# Fitting a nanobody to UmuD, one mutation at a time

A phenylalanine on a strand of UmuD, flanked by isoleucines and a leucine, marked the hydrophobic part of the site addressed by this nanobody. Beside it lay a glutamate and a largely polar loop. The target, UmuD, is a bacterial protein whose processed form is a subunit of DNA polymerase V.

Target sequence: MASEKGLYVTEIIPYEQHTHIECQLLLQRAPAGFPSPGDDYIDKTLDLNELVIKHPAATFFLRVQGESMKDAGIFDGDILVVDRSLEAVSNDIVVAVLNGDLVVKKLEITNDSRIRLVASNSSYTPIEITQDMKFEIWGVVTYSLHPHKFKRIP

Starting nanobody: QVQLQESGGGLVQAGGSLRLSCAASGSLSSFITSGWYRQAPGKEREFVATIISTGSTNYADSVKGRFTISRDNAKNTVYLQMNSLKPEDTAVYYCAVGRGIVTQLPEAYRYWGQGTQVTVSS

The two are predicted to dock like this:
Amino acid sequence: MASEKGLYVTEIIPYEQHTHIECQLLLQRAPAGFPSPGDDYIDKTLDLNELVIKHPAATFFLRVQGESMKDAGIFDGDILVVDRSLEAVSNDIVVAVLNGDLVVKKLEITNDSRIRLVASNSSYTPIEITQDMKFEIWGVVTYSLHPHKFKRIP
Amino acid sequence: QVQLQESGGGLVQAGGSLRLSCAASGSLSSFITSGWYRQAPGKEREFVATIISTGSTNYADSVKGRFTISRDNAKNTVYLQMNSLKPEDTAVYYCAVGRGIVTQLPEAYRYWGQGTQVTVSS
Repeated sequence: MASEKGLYVTEIIPYEQHTHIECQLLLQRAPAGFPSPGDDYIDKTLDLNELVIKHPAATFFLRVQGESMKDAGIFDGDILVVDRSLEAVSNDIVVAVLNGDLVVKKLEITNDSRIRLVASNSSYTPIEITQDMKFEIWGVVTYSLHPHKFKRIP
Repeated sequence: QVQLQESGGGLVQAGGSLRLSCAASGSLSSFITSGWYRQAPGKEREFVATIISTGSTNYADSVKGRFTISRDNAKNTVYLQMNSLKPEDTAVYYCAVGRGIVTQLPEAYRYWGQGTQVTVSS
């Protein structure tokens, strides 16, 4: 299944809400060497679903494979958070359908409205979108999840 | 601040043709994506066709080979040519545009027309 198109999608999982879990988010607003201790901290809670899922009905998790986007911090085996309700603009990381394949690329739109799909990896050649290509944007990547201690996301 | 107005709908017999027009109040060339959607009573708005600035088009499977989207930036107008119409094509047809590239989901568009009724009799 190795694709010459770089990073490709191996799994698409719709969002389904199961829990609300709030964790403490530690904030430090003062520069080093500063102010009164009581007012320097803002204790907030963070529910990761609320942070990363803005449009639940349009949000999907995509497992990806390949190295074409490594300079954008997207690595083999990552899970991407993709929102299909967002308009894709220049410099967005997108999931595109290109000639029947789902690929992950950076979108470039020039001032004269030409469209390119660009890998974030110098080893890959940009793809100019022409009229004869079957091309559409499937969704916009908003976050990526990369495991460090646990090597694999089940 | 763009306004879109569809026209060209009406009553047509099965097998007939209609051409829908969508006039934009602003410069259409500033929008990368133009699309047509339709909504039958009691159903959700569904994708029909899109065209982007490169000339690349996409169509719903149900209309491929029968419908053609085009746009004319000089006239600030998007067109939908509908041939070989069927009763199941009966719906209100809506025009939409996006400044960037918009997915097929209706929720991804912010600029919509008011709609034009197409009724195909058997």

All structures and binding effects described here were predicted by computation, and none was measured. Residues are numbered sequentially along each chain, not by an antibody scheme.

In the starting model, the nanobody's CDR3 ran along target residues R84 to A88 and reached the strands around F135, while CDR1 and CDR2 lay against those strands. Each mutant was made from the current lead, meaning the best design up to that point, and compared with it.

## G98L

Replacing the CDR3 glycine at position 98 with leucine made the nanobody far less likely to bind, by the model. G98 had only grazed target E87, and the mutant could not be placed on UmuD with confidence. Glycine needs little room and allows backbone angles that other residues resist, so leucine may have crowded or distorted the loop. The starting design remained the current lead.

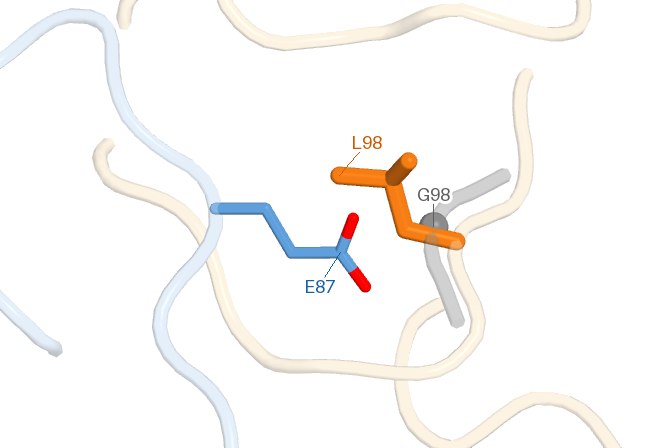
G98L is shown near target E87, with the old residue in gray, the new side chain in orange and the target in blue. Throughout, dashed lines are the polar contacts of just the one model drawn; the text counts only contacts that most of the models share.

## G98M

With methionine at the same position, predicted affinity was also far lower. M98 did rest against target E87, but the neighboring binder residue, R99, lost its backbone hydrogen bond to that glutamate. Both a branched and a flexible side chain had now fared badly, suggesting that bulk here disturbed the way CDR3 met the target loop. G98 was kept.

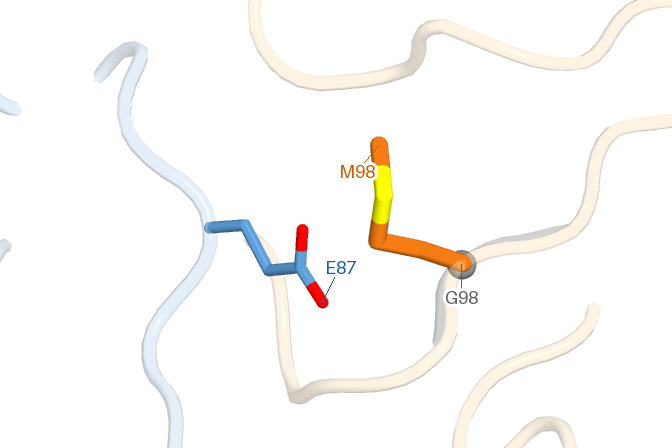
G98M is shown beside target E87.

## I32S

The CDR1 mutation I32S lowered predicted affinity. Isoleucine had packed against target I109 and S113, whereas the small, polar serine scarcely reached I109. In CDR3, binder I101 also lost its contact with target F135. A nonpolar residue at position 32 may therefore have helped support the wider hydrophobic cluster, and the mutation was dropped.

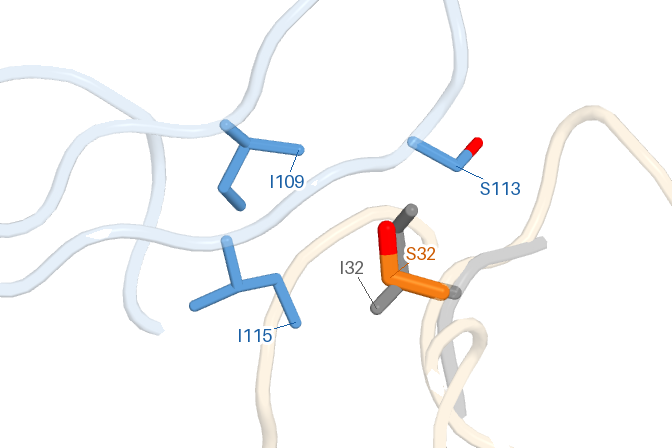
I32S is shown with target I109, S113 and I115.

## I101N

By the model, the CDR3 mutant I101N was far less likely to bind. I101 had nestled among target L107, I109, I115, F135 and I137, while its backbone formed a hydrogen bond with that of target A88. The mutant yielded no reliable binding arrangement. Asparagine is not very different from isoleucine in size, but burying its amide among nonpolar groups would probably be costly. The current lead was unchanged.

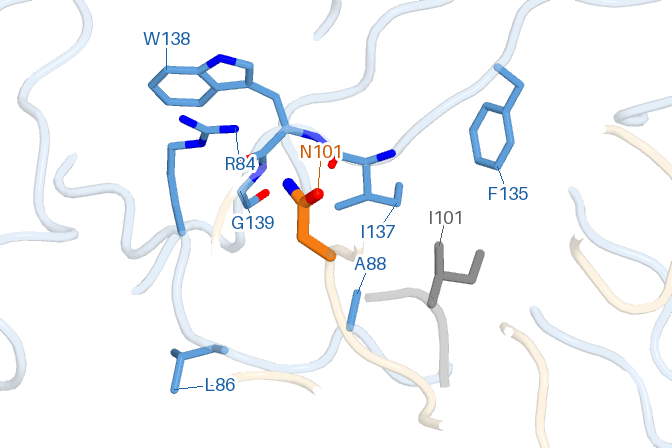
I101N is overlaid on the earlier design's pose, with target R84, L86, A88, F135, I137, W138 and G139.

## I52V

Shortening I52 in CDR2 to valine left predicted affinity about the same. The isoleucine had touched target F135, and the valine touched target I115 instead. One hydrophobic contact apparently substituted for another of similar value, so the current lead retained isoleucine.

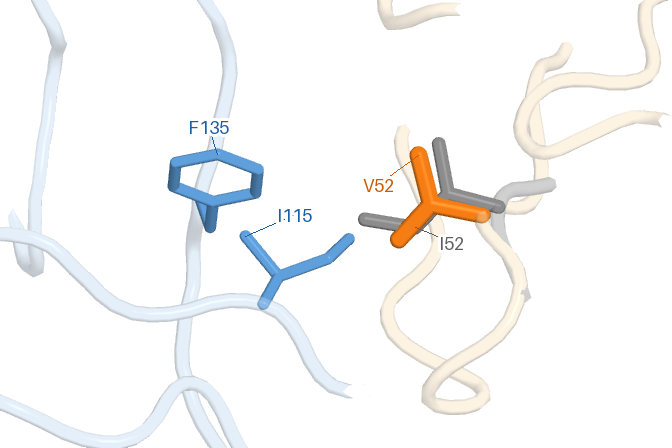
I52V appears with target I115 and F135.

## I101M

Predicted affinity fell steeply when methionine replaced I101 in CDR3. Whereas isoleucine had occupied the hydrophobic patch around target I115 and F135, the model found no convincing placement for this mutant. Methionine is itself nonpolar, so hydrophobicity alone seemed insufficient, and the compact, branched shape of isoleucine probably mattered too. I101 stayed.

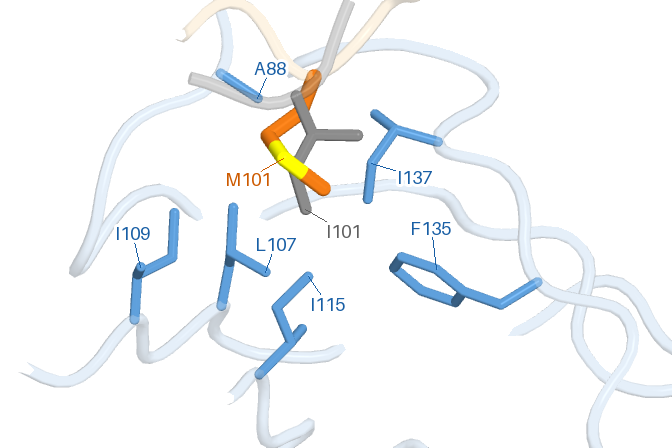
I101M is shown among target A88, L107, I109, I115, F135 and I137.

## Q104R

Arginine in place of Q104 in CDR3 made the nanobody more likely to bind, by the model. The neutral glutamine had formed a hydrogen bond with target E136. Arginine lay against the same glutamate and formed a salt bridge with it, and this pairing of opposite charges plausibly drove the gain. Nearby, binder N58 picked up packing against E136, and binder T103 against target W138. The Q104R mutant became the current lead.

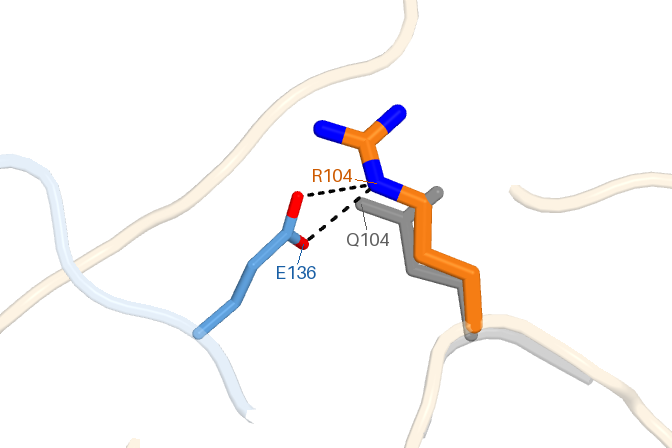
Q104R is shown with target E136.

## T54L

The CDR2 mutation T54L made no appreciable difference to predicted affinity. Leucine preserved threonine's contact with target I115 and extended to I129 and Q131. However, binder I32 no longer packed against target S113, and binder S53 lost its hydrogen bond to the S113 backbone. Gains at the mutated residue seem to have been paid for elsewhere, and T54L was not carried forward.

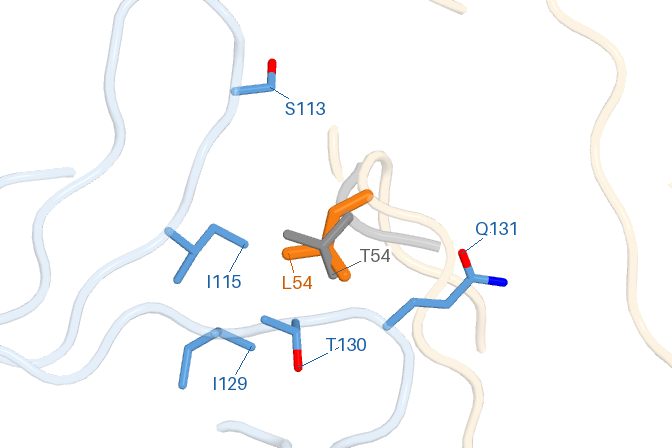
T54L appears with target S113, I115, I129, T130 and Q131.

## S56V

Predicted affinity was higher with valine replacing S56 in CDR2. Serine had made a hydrogen bond to the backbone of target M133. Valine gave this up and packed against target Q131 and F135. A hydrogen bond that competes with water often contributes little, so covering more of the phenylalanine was probably the better use of this position. The current lead now carried S56V+Q104R.

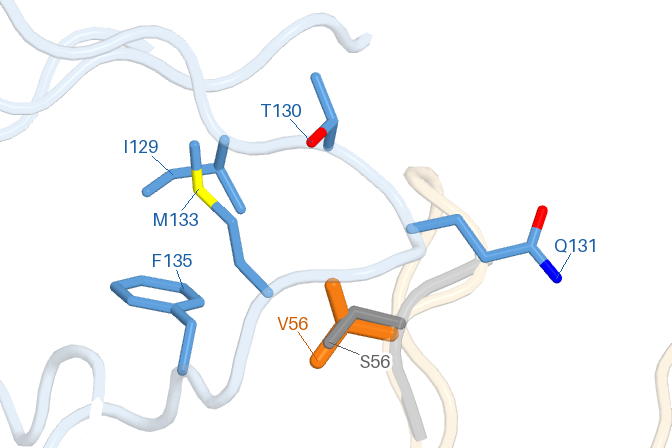
S56V is shown with target I129, T130, Q131, M133 and F135.

## I52L

The I52L mutant was about as likely to bind as the current lead, by the model. Leucine maintained this CDR2 position's contact with target F135, although binder T54 lost a contact it had by then made with target I129. Taken with I52V, the result suggested that position 52 accepted several aliphatic shapes. Isoleucine was retained.

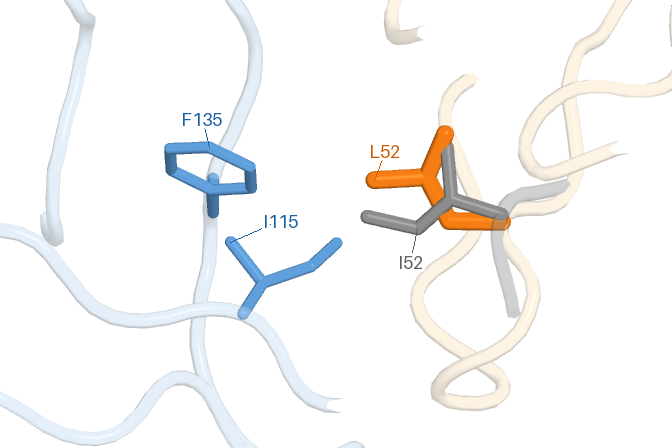
I52L is shown beside target I115 and F135.

## I101W

Tryptophan at CDR3 position 101 gave a far lower predicted affinity. It kept the backbone hydrogen bond to target A88 and all of isoleucine's hydrophobic partners, and it added packing against A88. Binder R104 also gained packing against target E136, while binder I32 and T54 lost touch with target S113 and I129, respectively.

These contacts do not readily explain so large a drop. The bulky indole ring may have strained the fit, since touching the same residues does not guarantee fitting well among them. The mutation was discarded.

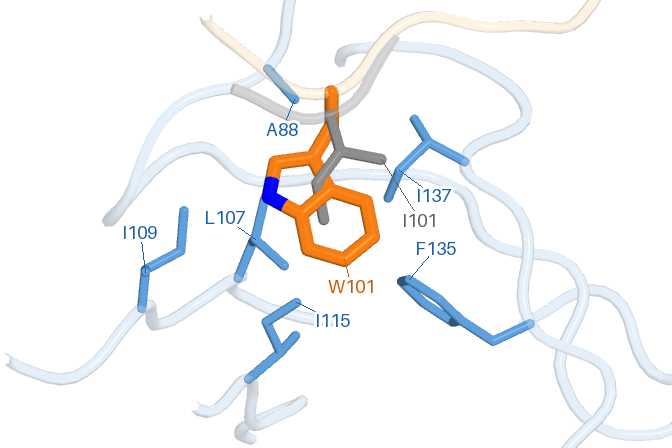
I101W appears among target A88, L107, I109, I115, F135 and I137.

## L105F

Exchanging L105 in CDR3 for phenylalanine left predicted affinity essentially level. Both side chains lay against target R84, whose long aliphatic stem can support nonpolar packing, and the ring also reached target A58. The extra reach brought no evident benefit, so leucine stayed in the current lead.

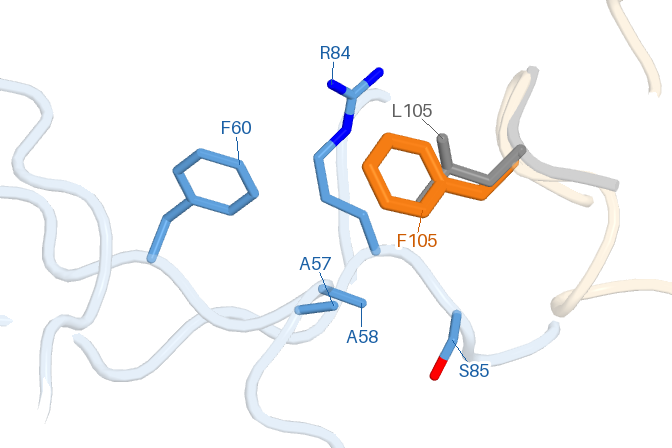
L105F is shown with target A57, A58, F60, R84 and S85.

## A108S

By the model, A108S in CDR3 made binding neither more nor less likely. Serine retained alanine's contact with target S85 and added a hydrogen bond to the backbone of target L86, while binder E107 settled against S85. The new bond may only have repaid the cost of removing water from the hydroxyl. The mutation was not adopted.

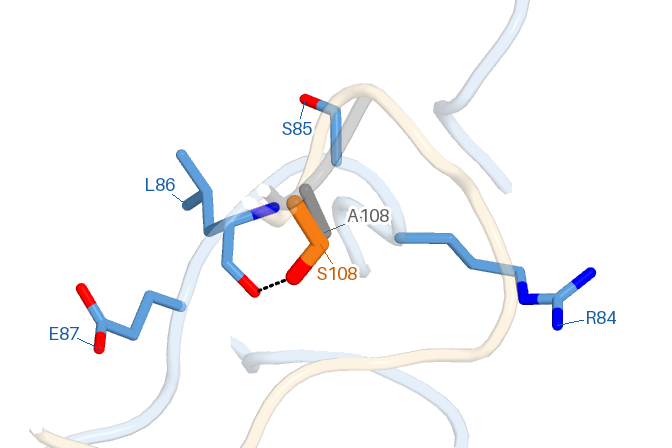
A108S appears alongside target R84, S85, L86 and E87.

## E107N

Predicted affinity hardly moved when E107 in CDR3 became asparagine. Each residue merely brushed target S85, which suggested that the position was too peripheral for the loss of its negative charge to matter. The current lead kept glutamate.

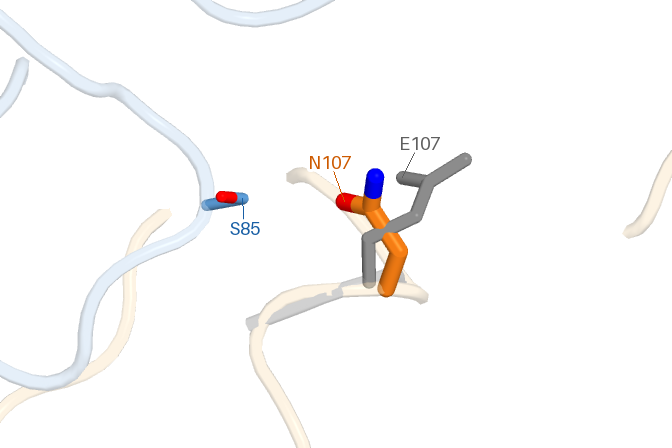
E107N is shown near target S85.

## V102P

The CDR3 mutant V102P was more likely to bind, by the model. Proline rested against target E87 just as valine had, and binder I52 gained a contact with target I115. The local contacts thus offered little explanation. Because its ring restricts the backbone, proline may have held the loop in a shape that presented the adjacent I101 well. The current lead became S56V+V102P+Q104R.

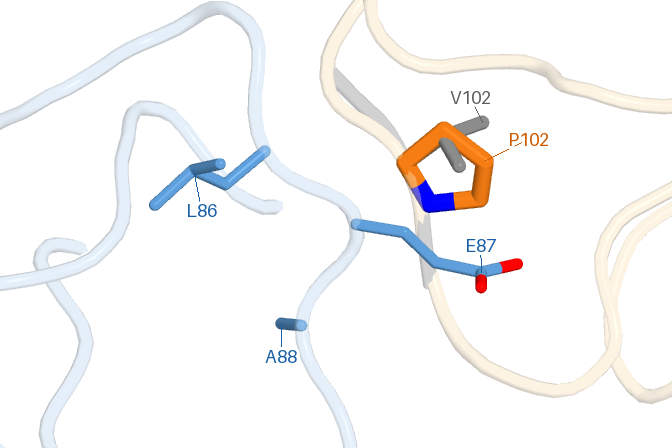
V102P is shown with target L86, E87 and A88.

## I32V

With valine at CDR1 position 32, predicted affinity was about unchanged. Isoleucine's packing against target I109 and S113 gave way to glancing contacts with those residues and I115. Serine had also loosened the packing in an earlier background, but at a cost, so nonpolar character may have mattered more here than close contact. I32 was kept.

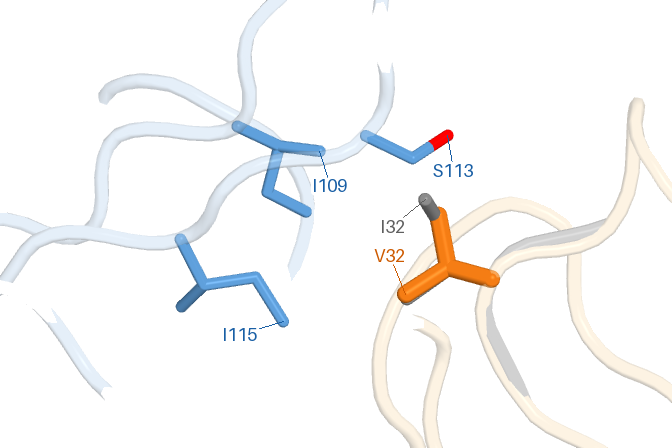
I32V appears with target I109, S113 and I115.

## R99H

Histidine in place of R99 left the nanobody about equally likely to bind, by the model. This CDR3 residue formed its hydrogen bond to target E87 through the backbone, and histidine preserved it. That probably explains why the side chain could change with so little effect. The current lead stood.

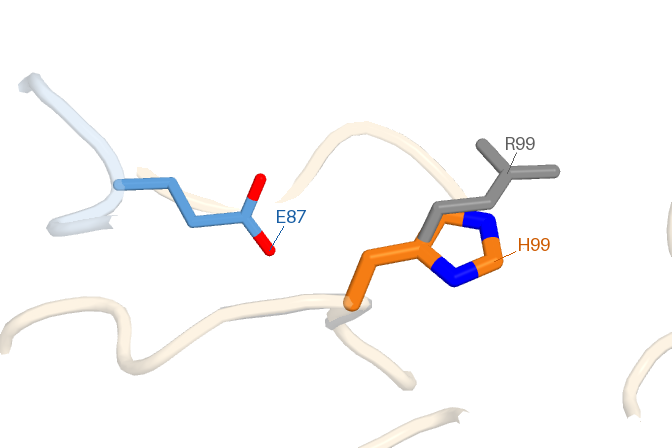
R99H is shown beside target E87.

## N58R

The CDR2 mutation N58R produced no clear change in predicted affinity. Asparagine had bonded to the backbone of target F135 and packed against E136, and arginine traded both interactions for a salt bridge with E136. Since binder R104 already paired with that glutamate, another positive charge may have added only enough to cover the losses. N58 was retained.

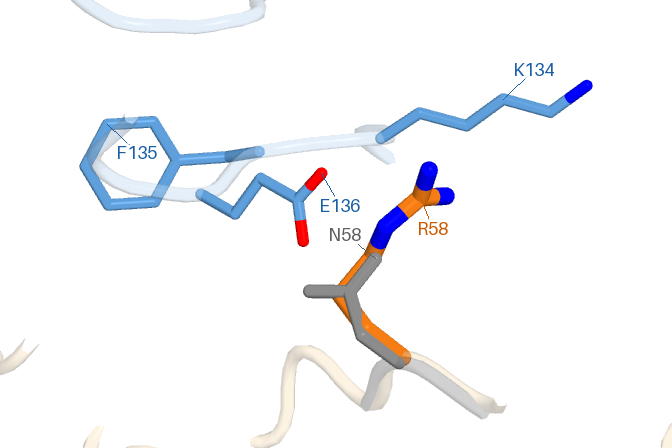
N58R is shown with target K134, F135 and E136.

## S56V+V102P+Q104R

The best design overall carried S56V+V102P+Q104R. Its predicted affinity was far higher than that of the starting nanobody, and its interface was modelled with confidence.

Final sequence: QVQLQESGGGLVQAGGSLRLSCAASGSLSSFITSGWYRQAPGKEREFVATIISTGVTNYADSVKGRFTISRDNAKNTVYLQMNSLKPEDTAVYYCAVGRGIPTRLPEAYRYWGQGTQVTVSS

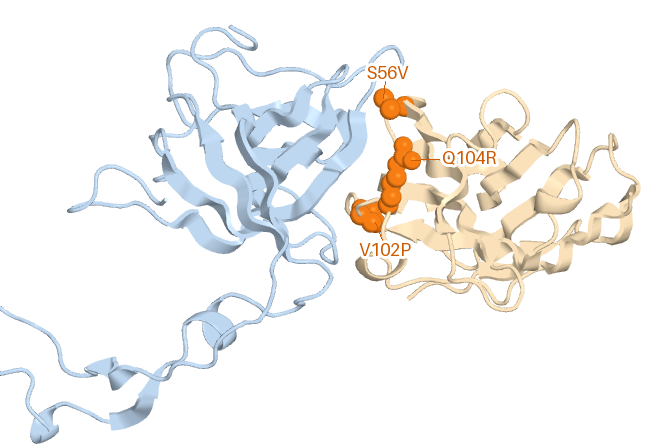
The whole final complex is shown with UmuD in pale blue, the nanobody in pale orange and the side chains changed by S56V+V102P+Q104R as orange spheres.

## What UmuD wants from a binder

The predictions favored an interface centered on binder I101, seated among target L107, I109, I115, F135 and I137. Around it, they favored aliphatic side chains: isoleucine or valine at binder position 32, either of those or leucine at 52, and valine over serine at 56, against target Q131 and F135.

Along the target's polar loop, the modelled hydrogen bonds relied largely on backbone atoms, joining binder R99 and G100 to E87, I101 to A88, and T103 to R84. Glycine at binder position 98 and proline at 102 suited this stretch, probably through their effects on loop shape. At binder position 104, the predictions preferred arginine to glutamine as a partner for target E136.

The changes to avoid, by the model, were bulk at position 98, a small polar residue at 32, and a polar, more flexible or much larger replacement for I101. Extra reach at 54 or 105, an added hydrogen bond at 108 and another salt bridge from 58 left predicted affinity about where it was, so a new contact alone was not enough to make a better design.